The target is a nuclear transport factor 2 family protein from an unclassified Nostoc: MSTRKVIENYYEYLNNGFAQGDLSKWVGIFAEDFVMDEQLAGRQEGVQPMAILADKMLEGYTKWIMHLRKVLVEGDQAFVLWEVEATTSNGVDINTKGANYYRVKNDKVVYLSNYHDSVPFNTDVAFTSMRT

The starting binder is a 118-residue nanobody: QVQLQESGGGLVQPGGSLRLSCAASGSVSSILIIGWYRQVPGKERELVATISRRSLTVFADSARGRFTISRGNAKNTVYLQMNNLKPEDTAVYYCWSFDRSAPEGITWGQGTQVTVSS

Predicted structure:
């Protein structure tokens, strides 16, 4: 698969998986040695934290829809500009935007970092509970 | 504290099947992820399969399509069904869990030997 296709699958699997209550396909896109520097969750190493995060997202949110606005690819790297529509399980609506950097290898995401305004997520308990 | 006890290992011919069981006891409500790693002598332990509280499964590429992981009715037992076994599946299989209450969060079982040989 191309790097672009892996990134498109990332967003498709996240959106469809959240809507269906099953994020297994989304988590399956991450390499076993995956690393992320997620702005709310902090640094996470391995694929197992992503399985935990997926569970926490399904518990902490009733709505999670990512809108893919721009994808720029260079080799095995990508930058994505996104928008998110989310609603917490306590009924707080979040509509904001951000950017993700990705590195892809062997059709898996091996690294992710992101950048967004944290204030809209001030009531988040899913991502923030990942911090140790 | 969480304790993990494996069972179901043994000798099987290539192409055969085995079902491993892991019984968890103690502070089981604190477990976030439970599953299986394996170790070939002289190598590091490697992922086989895990299952989350909401039954999200993760598989190593070598296991995908041949192995399944599931919980028992009481949810304190986890099963690994291994089909179409190959000689390279020969290893000690460890039940493994992660929770936030333990030091480093990880618990290992004692291991059960699986040998695939003609």
């Amino acid at each position: 698969m191309s790097t672009r296709k892996v990134i498109e699958n990332y967003y498709e699997y996240l959106n469809n998986g959240f809507a269906q209550g099953d994020l297994s396909k989304w988590v399956g896109i991450f390499a076993e040695d995956f690393v992320m520097d997620e702005q709310l969750a902090g640094r996470q190493e391995g694929v197992q934290p992503m399985a935990i995060l997926a569970d926490k997202m399904l518990e902490g949110y009733t709505k999670w829809i990512m809108h893919l606005r721009k994808v720029l690819v260079e080799g095995d790297q990508a930058f994505v500009l996104w928008e998110v529509e989310a609603t917490t399980s306590n009924g707080v609506d979040i509509n904001t935007k951000g950017a993700n950097y990705y590195r892809v290898k062997n059709d898996k995401v091996v690294y992710l970092s992101n950048y967004h305004d944290s204030v809209p997520f001030n009531t988040d308990v899913a991502f923030t509970s990942m911090r140790t | 504290q969480v304790q993990l006890q494996e069972s179901g290992g043994g000798l099987v011919q290539p192409g055969g099947s085995l079902r491993l069981s892991c019984a968890a006891s103690g502070s089981v409500s604190s477990i976030l992820i439970i599953g299986w790693y394996r170790q070939v002598p002289g190598k590091e332990r490697e992922l086989v399969a895990t299952i989350s509280r909401r039954s999200l499964t993760v598989f190593a590429d070598s296991a995908r399509g041949r192995f399944t992981i599931s919980r028992g009715n009481a949810k304190n037992t986890v099963y690994l069904q291994m089909n179409n076994l190959k000689p390279e599946d020969t290893a000690v299989y460890y039940c493994w869990s992660f929770d936030r209450s333990a030091p480093e969060g990880i618990t290992w079982g004692q291991g059960t030997q699986v040998t695939v040989s003609s």

The site is largely helical. Binder CDR2 lies across target Leu23, Ser24, Val27 and the stretch from Val47 to Leu58, while CDR1 and CDR3 meet target Gln48 and Ile52. Numbering is sequential along each chain and follows no antibody scheme. None of these binders has been made or assayed; all structures and binding effects are computed. Each step mutates the parent, the best binder so far, and only improvements are carried forward.

Step 1 combines Arg54→Asn and Leu56→Asn, a large predicted setback. In the parent, binder Arg54 rests against target Asp55 and Leu58, and binder Leu56 covers target Leu23, Ser24, Val27 and Ala51. The variant cannot be placed reliably. A short polar amide probably suits that mostly nonpolar patch poorly, although either mutation could be responsible.

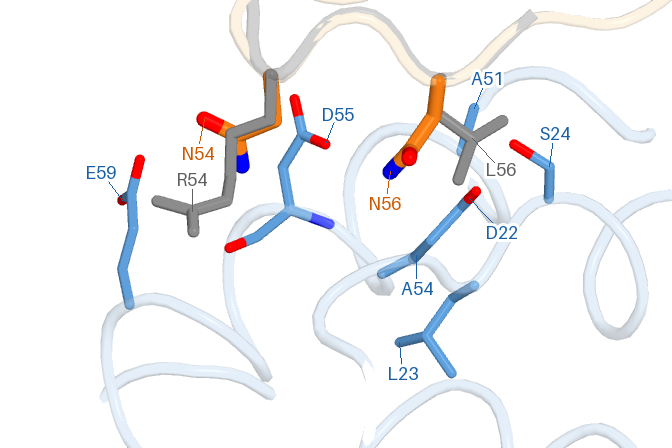
Arg54→Asn and Leu56→Asn on the parent's pose, with old side chains gray, new ones orange, and target residues, including Leu23, Ala51 and Asp55, blue. Only one of the repeated predictions is pictured each time, with dashes for its possible hydrogen bonds; a bond that most other predictions lack is treated as absent in the text.

In step 2, Thr50→Pro with Arg100→Lys is expected to lower affinity sharply. Binder Thr50 normally hydrogen-bonds to target Gln48, and binder Arg100 to the backbone of target Ser129. No dependable complex emerges. Proline removes the hydroxyl and may distort the backbone, but its effect is not separated from that of lysine.

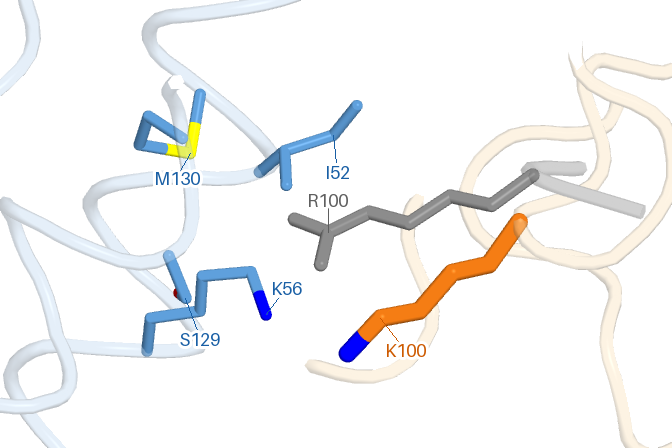
Arg100→Lys on the parent's pose, near target Lys56 and Ser129.

Introduced together in step 3, Leu32→Trp, Leu56→Tyr and Arg100→Ser greatly loosen modelled binding. The parent's leucines contact target Ile52 and the patch around target Val27, respectively. Aromatic rings may crowd these surfaces, and serine lacks arginine's reach, but the variant's position is too uncertain to tell.

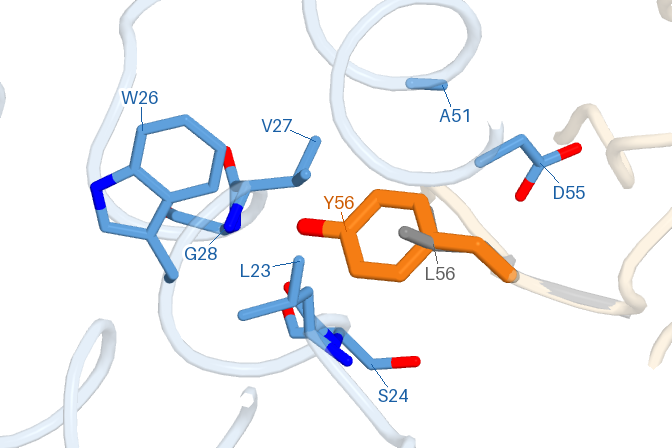
Leu56→Tyr on the parent's pose, beside target Leu23, Trp26 and Val27.

The predicted effect of step 4, Ile33→Asn with Arg54→Ser, is much weaker binding. Binder Ile33 lies against target Gln48 and Ile52 in the parent. Both replacements offer less nonpolar surface, which may explain why the variant finds no convincing fit.

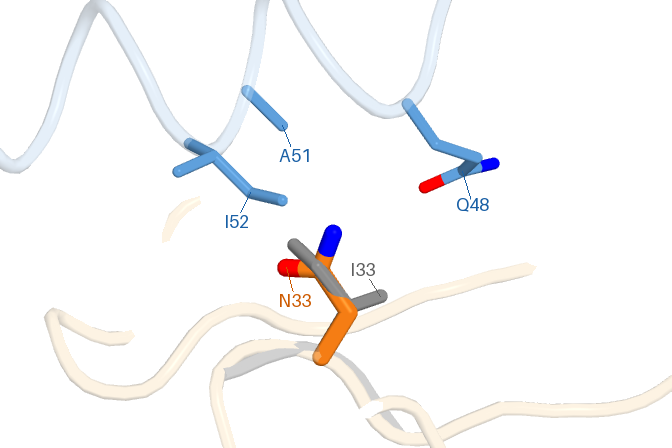
Ile33→Asn on the parent's pose, with target Gln48, Ala51 and Ile52.

For Ser52→Leu, Leu56→Gly and Val58→Ile in step 5, computed binding falls far below the parent's. The mutations remove a hydroxyl that bonds to target Asp55, strip the side chain covering target Val27 and enlarge the one touching target Val47. Without a trustworthy structure, their contributions remain unresolved.

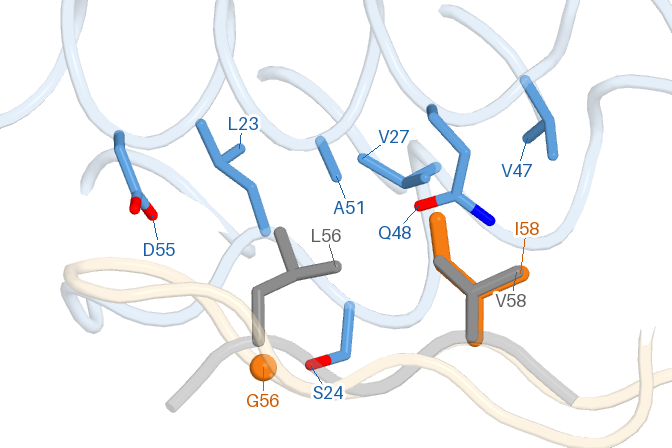
Leu56→Gly and Val58→Ile on the parent's pose, near target Val27, Val47 and Ala51.

Step 6 pairs Arg54→Lys with Leu56→Ser, and predicted affinity worsens markedly. Lysine keeps the positive charge near target Asp55, whereas serine could cover little of the patch that leucine occupies. The variant has no well-defined binding mode, and the conservative look of lysine does not exclude it as a cause.

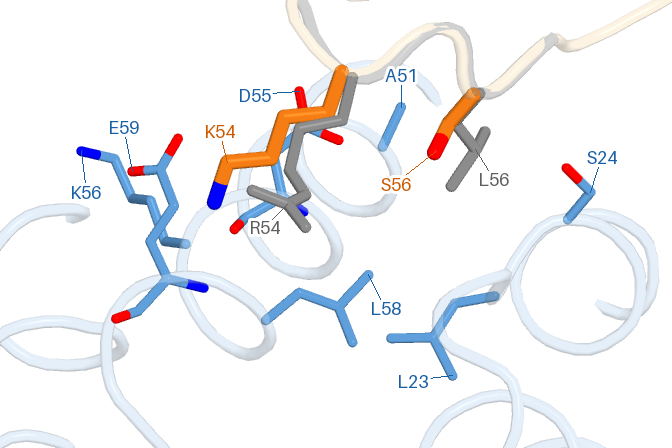
Arg54→Lys and Leu56→Ser on the parent's pose, with target Leu23, Asp55 and Glu59.

Step 7, Ile33→Leu with Arg53→His, amounts to a major computed setback. The parent's Arg53 makes a backbone hydrogen bond with target Asp55, which histidine could in principle keep, and leucine preserves nonpolar character beside target Ile52. The new arrangement is uncertain, and the old contacts do not explain the loss.

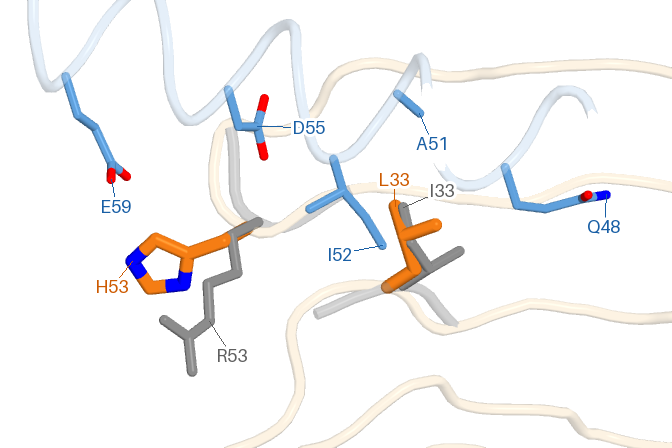
Ile33→Leu and Arg53→His beside target Gln48, Ile52 and Asp55.

Ser52→Asn alone, in step 8, is expected to reduce affinity severely. Binder Ser52 hydrogen-bonds to target Asp55. Asparagine can also donate a hydrogen bond, yet the variant is not reliably positioned, suggesting that the space calls for a compact hydroxyl rather than a longer amide.

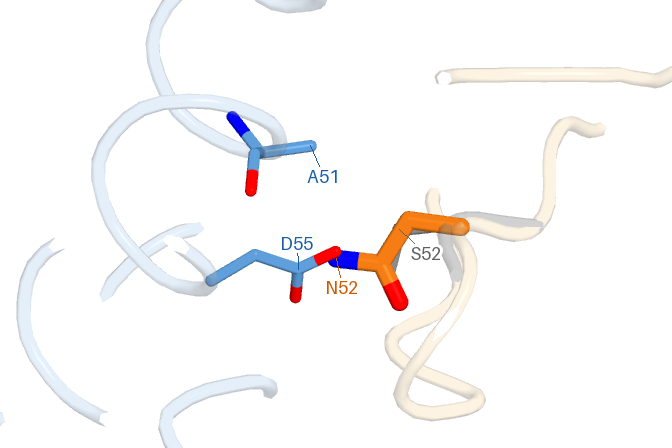
Ser52→Asn on the parent's pose, next to target Ala51 and Asp55.

Placed in the parent at step 9, Arg100→Gln loosens predicted binding. Arginine sits near the like charge of target Lys56 but also bonds to the backbone of target Ser129; glutamine only grazes that lysine. In this parent, losing the bond may cost more than relieving the repulsion gains.

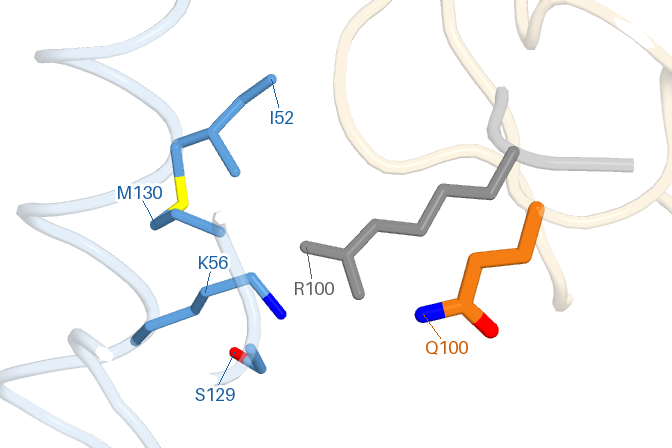
Arg100→Gln near target Lys56, Ser129 and Met130.

What Arg54→Lys does by itself, in step 10, is greatly reduce modelled binding. The parent's arginine makes a backbone hydrogen bond with target Asp55 and lies along that residue and target Leu58. Lysine yields no credible complex, so charge alone appears insufficient, and arginine's length or flat guanidinium group may matter. This mutation could also account for step 6.

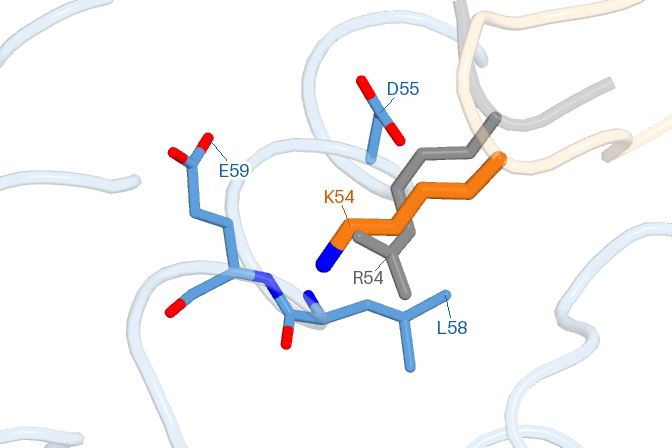
Arg54→Lys beside target Asp55, Leu58 and Glu59.

For Arg54→Tyr with Leu56→Val in step 11, the prediction is far weaker binding than the parent's. Tyrosine removes the positive charge beside target Asp55, and valine has less reach toward target Leu23 and Val27. The binding geometry is unresolved, and losing arginine may be enough to explain the result.

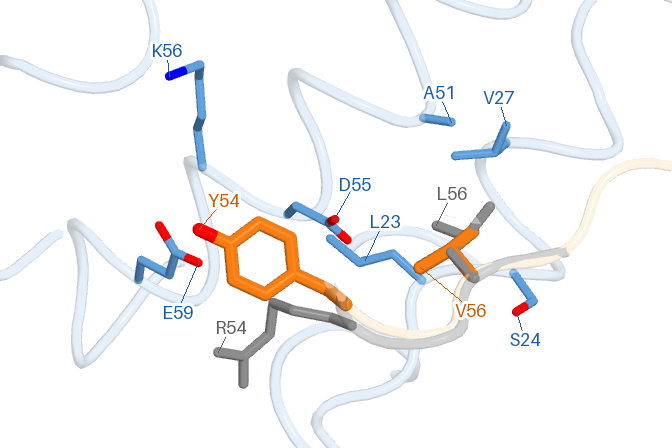
Arg54→Tyr and Leu56→Val on the parent's pose, near target Leu23, Val27 and Asp55.

Step 12 makes Ser52→Thr, and predicted affinity improves greatly. Threonine retains serine's hydrogen bond to target Asp55 and adds packing against target Ala51 and Asp55. Its extra methyl group plausibly fills a small gap while leaving the hydroxyl in place. This variant becomes the parent.

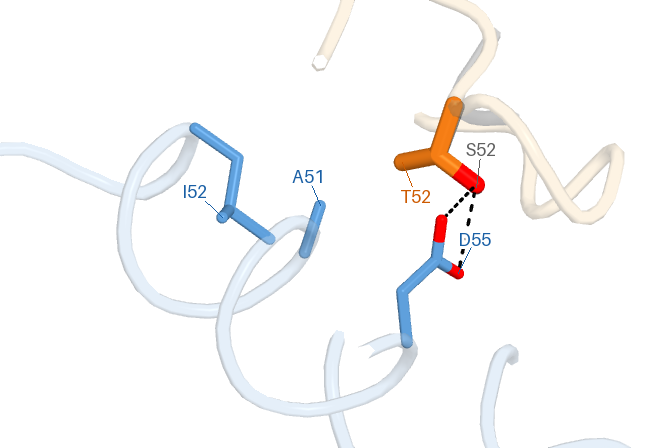
Ser52→Thr with target Ala51, Ile52 and Asp55.

Step 13, Leu56→Ile with Arg100→Glu, is a computed improvement. Isoleucine keeps leucine's contacts with target Leu23, Val27 and Ala51, and exchanges target Ser24 for Asp22 and Ala54. Binder Arg100 only brushes target Ser129 and Met130 in this parent, and glutamate has no consistent partner. Elsewhere, binder Thr50 regains its hydrogen bond and packing with target Gln48, and binder Thr57 gains a backbone hydrogen bond with target Ser24. CDR2 may be better seated, although neither mutation is isolated. Both are carried forward.

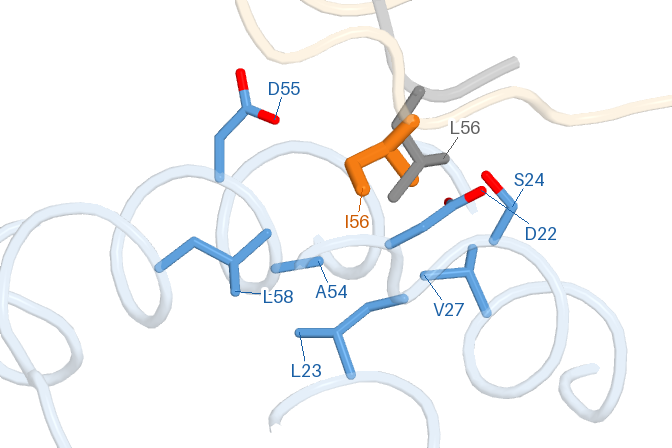
Leu56→Ile among target Asp22, Leu23, Val27 and Ala54.

In step 14, Thr52→Leu with Arg53→Ser is expected to lower affinity substantially. Both positions lose their hydrogen bonds with target Asp55, and the nanobody adopts a different pose, with its Leu52 against target Phe79, Tyr101 and Ser113 and its Ser53 against target Tyr115. These contacts probably reflect displacement from the original site and evidently do not compensate for it.

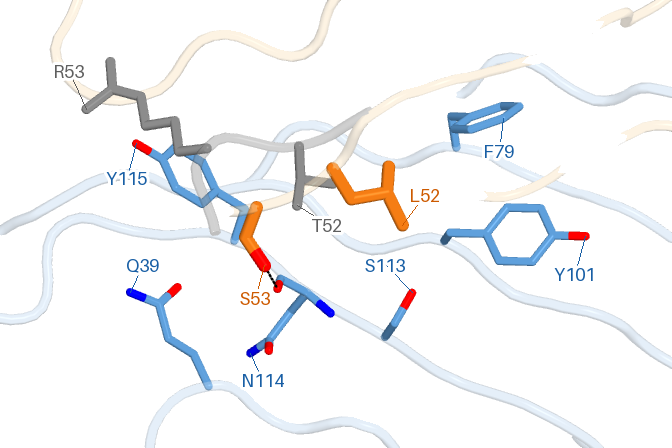
Thr52→Leu and Arg53→Ser near target Phe79, Tyr101 and Tyr115, with the parent laid onto the new pose.

Built into the parent at step 15, Arg54→Lys and Ile56→Gln strongly loosen modelled binding. No reliable placement results. Lysine repeats a substitution already unfavorable beside target Asp55, and glutamine may add a penalty by bringing a polar group to the patch around target Leu23 and Val27.

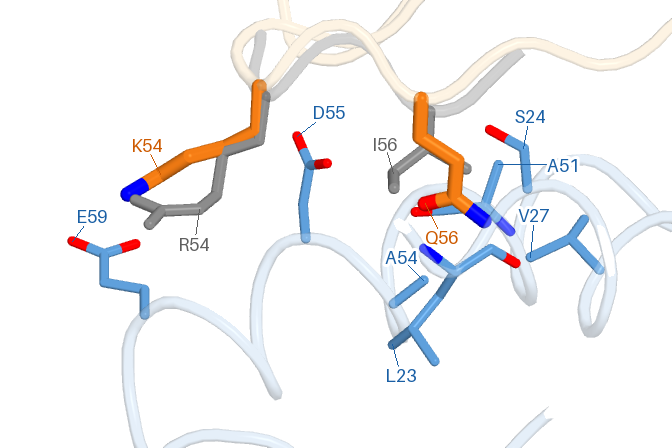
Arg54→Lys and Ile56→Gln on the parent's pose, with target Leu23, Val27 and Asp55.

The predicted effect of Leu32→Asn, Ser55→Asn and Ile106→Glu, in step 16, is stronger binding. Local contacts hardly change: binder residue 32 still meets target Ile52, binder residue 55 still skims target Asp22 and Ser24, and binder residue 106 still lacks a stable contact. However, binder Glu100 now forms a salt bridge with target Lys56. The benefit may therefore be indirect and cannot be assigned to one mutation. All three enter the parent.

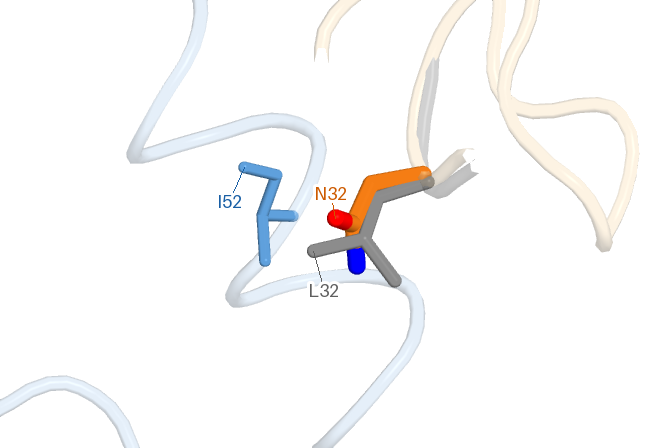
Leu32→Asn beside target Ile52.

For Asn32→Leu with Thr57→Lys in step 17, computed binding is weaker than the parent's. Leucine, like asparagine, contacts target Ile52. Lysine keeps the backbone hydrogen bond with target Ser24 but loses the one made by threonine's side chain, and the salt bridge from binder Glu100 to target Lys56 disappears. That bridge comes and goes with binder Asn32, which suggests a link without isolating it.

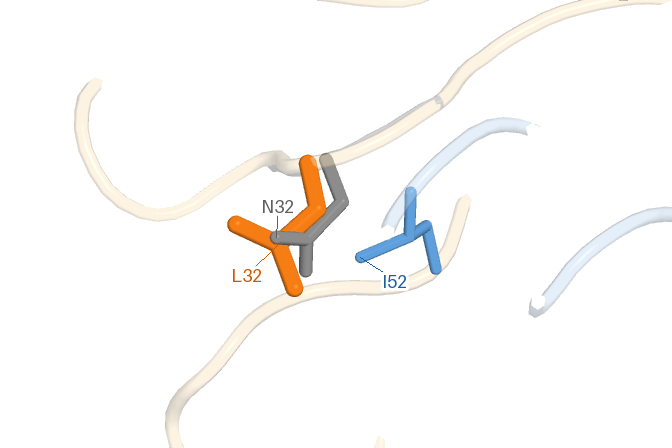
Asn32→Leu beside target Ile52.

Step 18 makes Arg53→Lys, and predicted affinity is about the same. The backbone hydrogen bond with target Asp55 persists, as is reasonable for a similar side chain at a main-chain contact. The parent is retained.

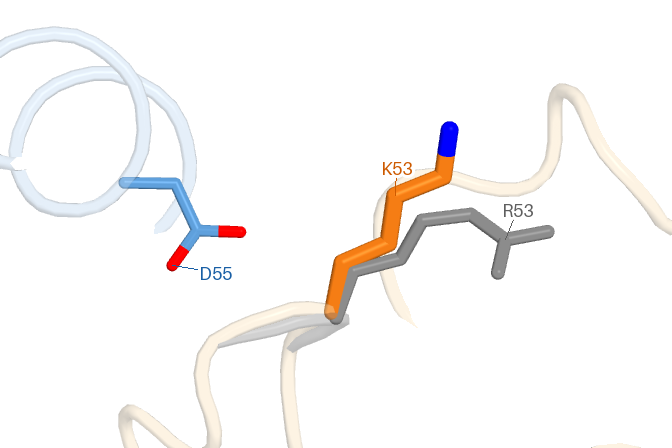
Arg53→Lys next to target Asp55.

The best design is that of step 16, carrying Leu32→Asn, Ser52→Thr, Ser55→Asn, Leu56→Ile, Arg100→Glu and Ile106→Glu. Its interface is modelled with confidence, and it is predicted to bind far better than the starting nanobody.

Its sequence is: QVQLQESGGGLVQPGGSLRLSCAASGSVSSINIIGWYRQVPGKERELVATITRRNITVFADSARGRFTISRGNAKNTVYLQMNNLKPEDTAVYYCWSFDESAPEGETWGQGTQVTVSS

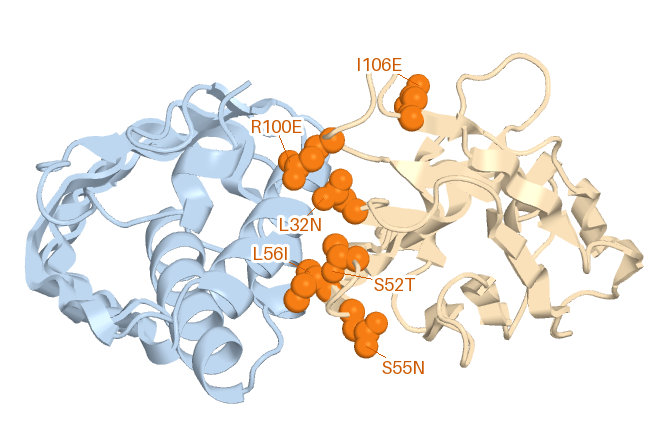
The whole final complex, with the target pale blue, the binder pale orange and side chains that differ from the start as orange spheres.

For this target, the predictions favor a CDR2 built around target Asp55, which hydrogen-bonds with binder positions 52, 53 and 54. Position 52 does best with threonine, which combines a compact hydroxyl with packing on target Ala51. Position 54 favors arginine specifically, whereas 53 accepts arginine or lysine. A branched aliphatic residue at binder position 56, isoleucine in the best design, suits the patch formed by target Leu23, Val27 and Ala51. Binder Thr50 and Thr57 supply hydrogen bonds to target Gln48 and Ser24, respectively.

Around this core, the favored binder places Ile33, Trp96 and Phe98 over target Gln48 and Ile52, and Val58 on target Val47. Its acidic Glu100 and Asp61 pair with target Lys56 and Lys108, respectively. The predictions argue most directly against asparagine at binder position 52, lysine at 54 and, in the starting background, glutamine at 100. Leucine at 52, glycine or polar or aromatic residues at 56, and replacements of binder Ile33, Thr50 or Thr57 also appear best avoided, although that evidence comes only from combined mutations.